Designing a minibinder against a DUF2726 domain-containing protein

Our target was a DUF2726 domain-containing protein from Enterobacteriaceae.

Its sequence was: MTDQQINYIGFAVLAALFWYVQIYRPRKKMRDPGELTLKPVMNRDDRDMYESIRKVFPAPYILKSNVCLDDLLYSPAMENKAHFHKALRQQKVAWLVLDANHLPQLAVDYSAPGDDMKLNYLSRAGVGCCIFTPGTAIEKMEESLQEAAEALREMLNGQTTDGELPVTA

The starting minibinder was: QEYSPLFAFYFPLGGRWLIIARVRRGDKTYRITFTIDDDDDDDDKEVTVYFDDGREVRMTKKEALALVQ

Folding the sequences together gives this model.
């Protein structure tokens, strides 16, 4: 066995040891993480906002939280563009109000830097959006939600009136 | 004194936005309403911002958006 063969075997052993310590052992440990406990999904502020939105948009409206734009929007032209789908998955709305037919009616979110693209996509899809400044008192948020709900109903009533005659039972 | 937004509602109207917002200046809160065109070609175009105290203030699109952002 030559000195070069011994050096090669030494490097191979070190590489195998590195793989065992850095890759194999951590992955094996993930199969048994020890005790797992439950925690509340929504914090106090999330619960307060949820209850306020539910009060303003009661049944039959449906309220979802943390909706990725990729779950909300579809573009036939961009269907095979992985970069577009990645961009949609990275953007979320904190709350989404659905009608009884499960169609999006209103997004509710908090102000953040760089939201221009999110607003543009929601606008193209025809979804209205409520944006709150973080730290706003819950009473003022609820009052503002009621104003948005009234504006939304007024817009939809205009559309419904136009289509009334053709479909009367 | 500058206005600080508390809340903004954006509703798309086929190439335009209807914007309804609550803004604070000092101890007072105002409800404002205005409409802007969705195109980005003319930030200097004037819009009328309607305050709930009855005022109608003419300003540029850029200035109006700054109230709610």

Every structure and binding effect described here was inferred by computation, not observed in an experiment.

We began with L6Y, in the binder's first strand, and the predicted verdict was stabilizing for binding. Leu6 had made backbone hydrogen bonds to the target's Thr133 and Thr136. Tyrosine kept the first, traded the second for packing against Thr136, and also reached the target's Lys140. Elsewhere, binder Arg31 settled against target Glu147. The broad ring probably covered surface that leucine could not, and this design became the baseline.

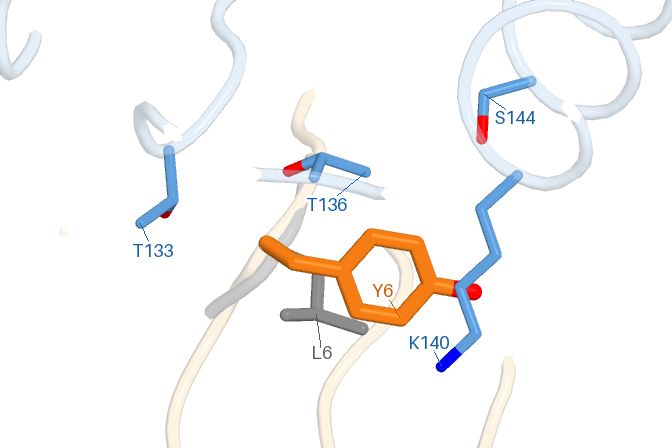
L6Y is shown with the old side chain in gray, the new one in orange, and target Thr133, Thr136, Lys140 and Ser144 in blue. The close-ups each come from a single predicted structure, whose polar contacts are dashed; the discussion ignores those that don't recur across predictions.

For binding to the target, the neighbouring substitution F7V was predicted to be very harmful. Phe7 had rested against target Cys130, Phe132 and Ser144, and valine no longer reached Cys130. The binder's Phe9, Pro12 and Arg31 also lost contacts, suggesting that the large ring helped seat the wider interface. We kept phenylalanine.

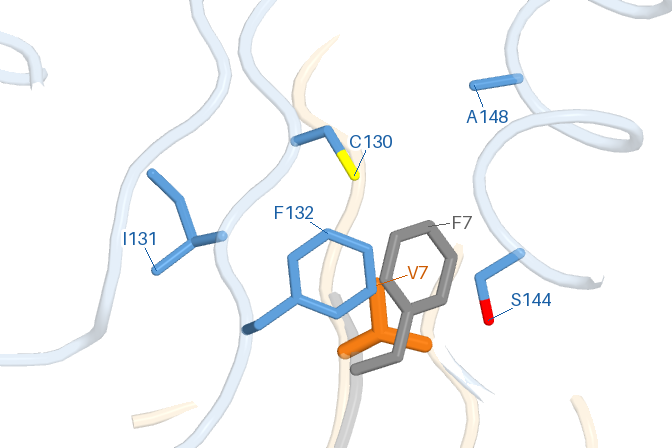
F7V is shown with target Cys130, Phe132 and Ser144.

In silico, R25K, in the binder's second strand, left affinity essentially unaltered. Both side chains are positively charged, and neither made a lasting contact with the target. The baseline stayed as it was.

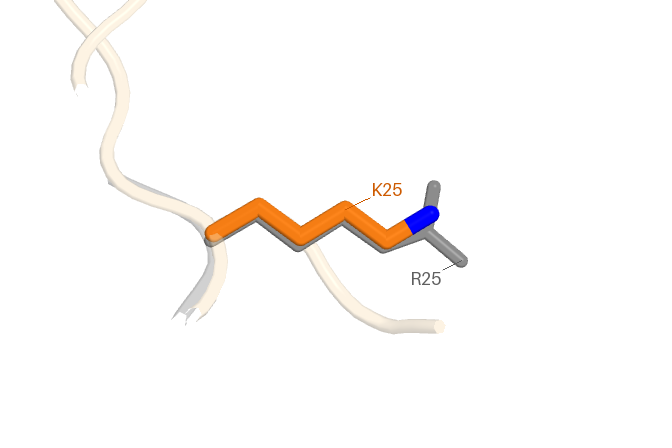
R25K is shown, with no target residue close enough to draw.

With R16K, in the same strand, binding was predicted to be practically untouched. Arginine had grazed target Leu165, and lysine grazed target Ser123 instead. Binder Pro12 gained a contact with target Gly128, while binder Phe11 lost its contact with target Leu152. Those shifts may have offset each other, and the substitution was not kept.

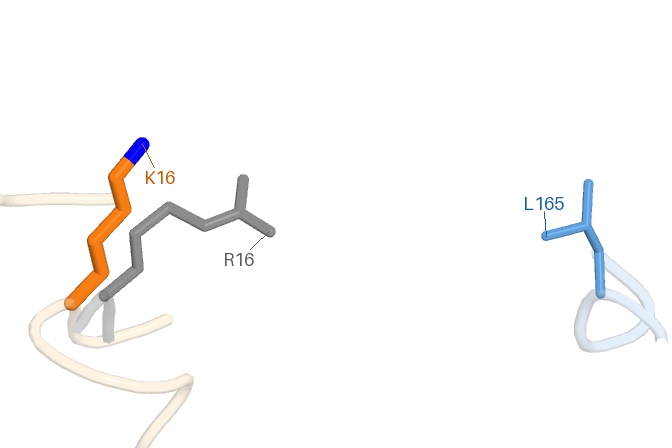
R16K is shown beside target Leu165.

The K62R variant was computed to bind about as well as the baseline. This position, in the binder's helix, did not engage the target with either basic side chain, and lysine stayed.

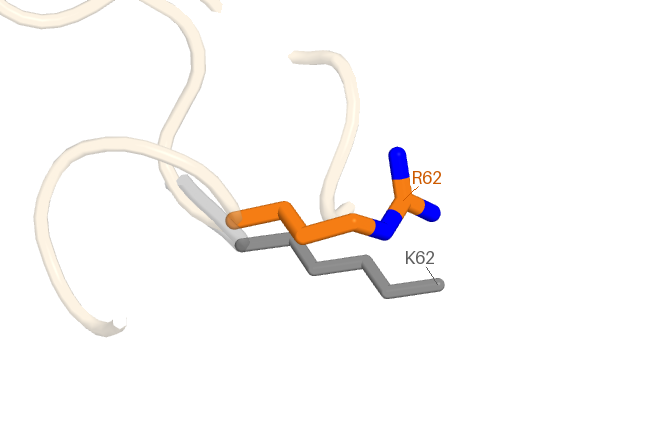
K62R is shown without any nearby target residue.

Next came Y6V, and the predicted verdict was strongly destabilizing. Valine preserved the backbone hydrogen bond with target Thr133 but gave up the packing against Thr136 and Lys140, and binder Arg31 no longer lay against target Glu147. Valine generally suits a strand, but it was apparently too short to do the ring's job. We kept tyrosine.

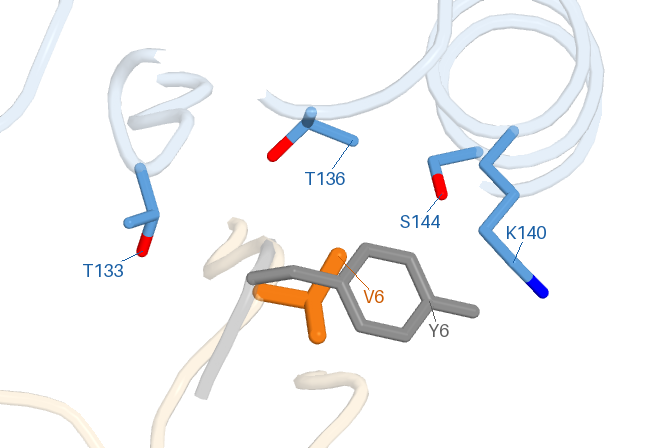
Y6V is shown with target Thr133, Thr136 and Lys140.

For binding to the target, the combination of Y6T, F7M, Y10Q and Q69R was predicted to be severely harmful. In the baseline, the binder's Tyr6 and Phe7 made the contacts we have seen, its Tyr10 lay against target Leu119 and Ile131, and its terminal Gln69 held nothing steadily. The new design could not be placed reliably on the target, so there were no new contacts to read. Stripping three aromatic rings from one strand was the likely cause, though no single substitution could be blamed. None was kept.

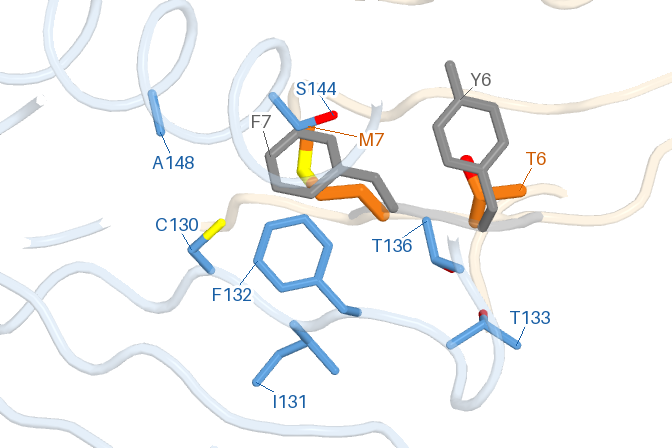
F7M and Y6T are shown with target Cys130, Phe132, Thr133 and Thr136.

In silico, K61R made no appreciable difference to affinity. Like its neighbour in the binder's helix, this position had no persistent target contact before or after, and the baseline stood.

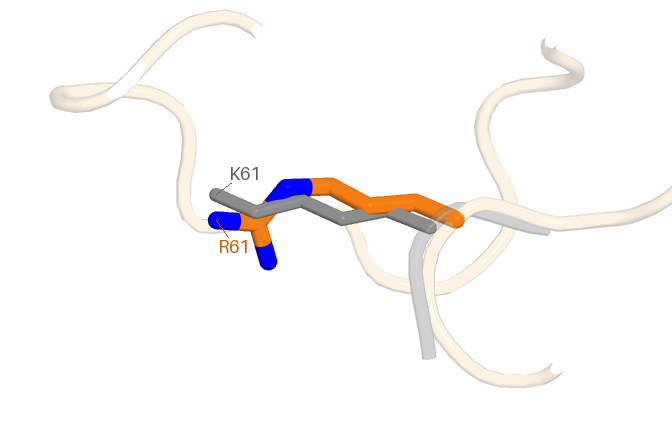
K61R is shown, with no target residue in drawing range.

If Y6L, A8T, D38L and F51A were made together, the prediction was that binding would be badly compromised. Binder positions 6 and 8 kept their backbone hydrogen bonds to target Thr133 and Ile131, but the tyrosine's packing disappeared. In a binder loop, Asp38 had hydrogen-bonded to target Ser123, which leucine merely brushed. Position 51, in the fourth strand, engaged the target in neither form, although removing its ring might have weakened the binder's own fold. These effects could not be separated, and we kept the baseline.

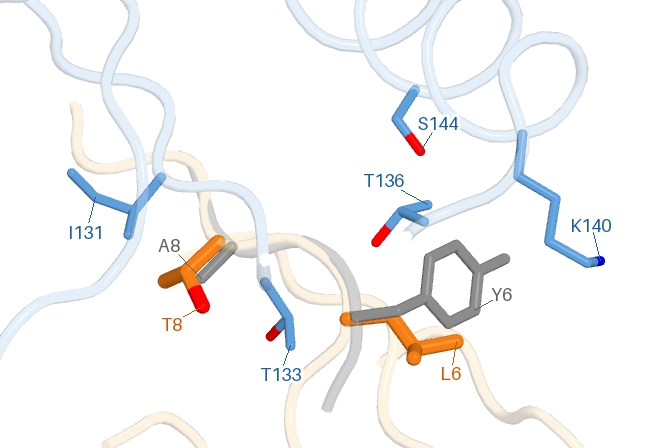
Y6L and A8T are shown with target Ile131, Thr133, Thr136 and Lys140.

The variant carrying L13R, R16K, T29E and D43P was predicted to bind the target better. In the binder's third strand, Thr29 had only skimmed target Lys140, whereas glutamate packed against it and formed a salt bridge. Binder Arg13 gave up leucine's packing against target Leu165 for glancing contacts with Thr160 and Thr161. The binder's Lys16 and Pro43 made no stable contact, while its Phe9 gained target Gly128 and Cys129. The new charge pair was a plausible explanation, but it was never tested alone. All four substitutions entered the baseline.

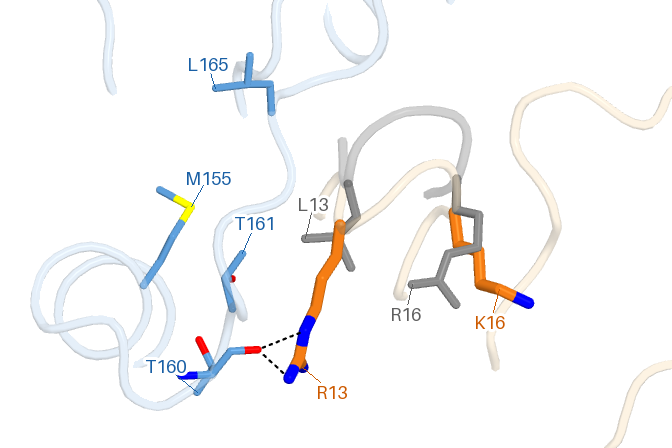
L13R and R16K are shown with target Met155, Thr160, Thr161 and Leu165.

For G14N, in a binder loop, the computed verdict was strongly destabilizing. Glycine had made no steady target contact, and the asparagine design had no dependable bound position, so contacts did not explain the result. Glycine permits unusual backbone angles, which the turn after the first strand may have needed. It stayed.

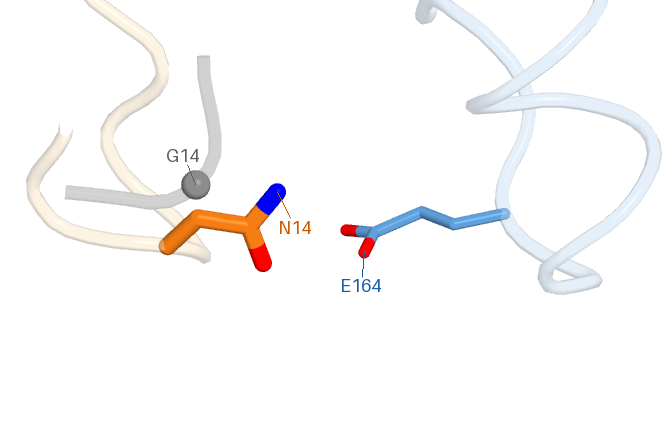
G14N is shown near target Glu164.

For binding to the target, R25K, tried again on the newer baseline, was predicted to be inconsequential. Once more, neither side chain engaged the target, and arginine remained.

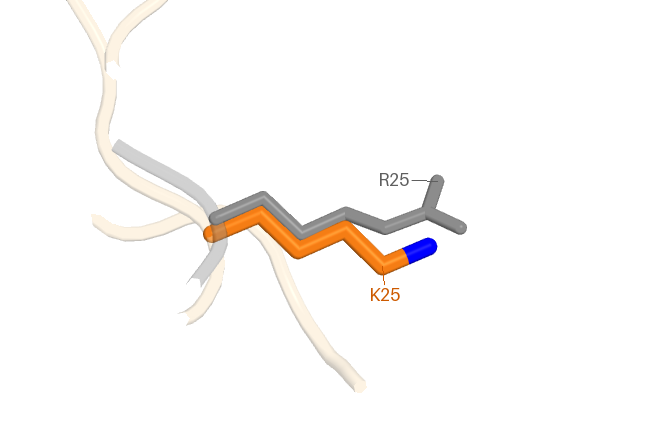
R25K is shown with no target residue nearby.

In silico, T48P left affinity about where it was. Neither residue held a target contact from this spot in the binder's fourth strand. Proline often disrupts strands, but no cost to predicted binding appeared here. We kept threonine.

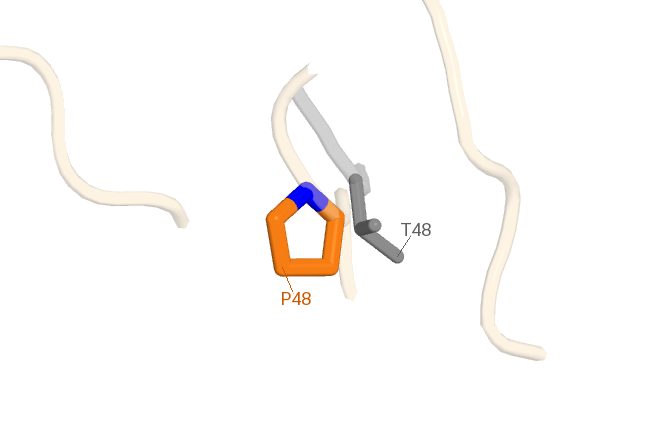
T48P is shown, with the target too distant to draw.

If E2N, S4P, P12F and R58T were made together, binding was expected to be compromised. Of these binder positions, only 12 steadily touched the target. Proline had rested against target Ser123, Gly126 and Val127, and phenylalanine lay against Ser123 and Arg124. The whole binder shifted. Its Leu18 gained target Met155 and its Asp38 formed a salt bridge with target Arg124, but its Arg22 lost packing against target Glu143, and its Arg24 approached the target's like-charged Lys140. That shift and repulsion may have outweighed the gains, though this design could not tell us which substitution was responsible. The baseline was retained.

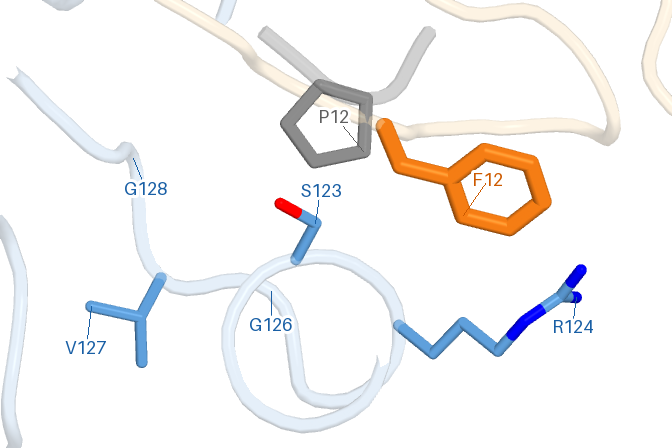
P12F is shown with target Ser123, Arg124, Gly126 and Val127.

The P12S variant was modelled to bind about as well as the baseline. Serine lost proline's packing and only brushed target Ser123, and binder Asp38 lost its hydrogen bond to that residue. In possible compensation, binder Phe11 gained target Val127 and Gly128, and binder Leu18 reached target Met155. Serine was not carried forward.

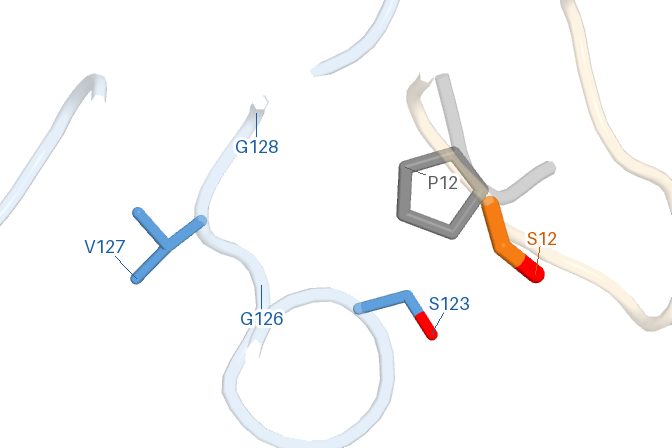
P12S is shown with target Ser123, Gly126, Val127 and Gly128.

For P12F on its own, the predicted verdict was stabilizing. The ring again left the target's Gly126 and Val127 loop to lie against helical Ser123 and Arg124, and arginine's long, flat-ended side chain is a good partner for an aromatic ring. Binder Asp38 paired with Arg124, while binder Arg13 hydrogen-bonded to the backbone of target Met155 and binder Leu18 packed against that methionine. The binder's Phe9 and Trp17 lost some packing. The earlier setback therefore probably arose from the accompanying substitutions, alone or in combination with this one. P12F joined the baseline.

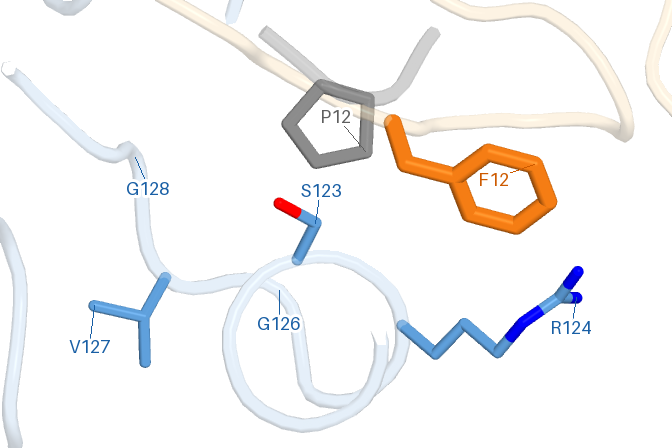
P12F is shown beside target Ser123, Arg124, Gly126 and Val127.

That was the best design overall, carrying L6Y, P12F, L13R, R16K, T29E and D43P. It was predicted to bind far better than the start, with a confidently modelled interface.

Its sequence was: QEYSPYFAFYFFRGGKWLIIARVRRGDKEYRITFTIDDDDDDPDKEVTVYFDDGREVRMTKKEALALVQ

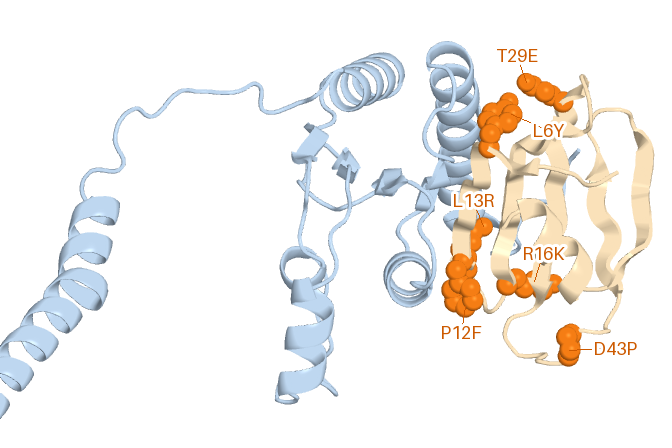
The whole final complex is shown with the target in pale blue, the binder in pale orange, and side chains that differ from the start as orange spheres.

So what did this target want? The predictions favored a binder strand paired, backbone to backbone, with target Cys129, Ile131 and Thr133, and lined with aromatic side chains. Single substitutions supported tyrosine at binder position 6 and phenylalanine at 7 and 12. The binder's Phe9, Tyr10 and Phe11 covered further hydrophobic surface, though none was tested alone.

Around that strand, the favored design matched charges: binder Arg22 and Arg31 faced the acidic patch of target Glu143 and Glu147, while binder Glu29 and Asp38 met target Lys140 and Arg124. Swapping lysine and arginine outside the main interface offered no predicted gain. The predictions argued against shrinking the rings at binder positions 6 and 7, against replacing its Gly14 with asparagine and, more tentatively, against bringing positive charge close to the target's Lys140.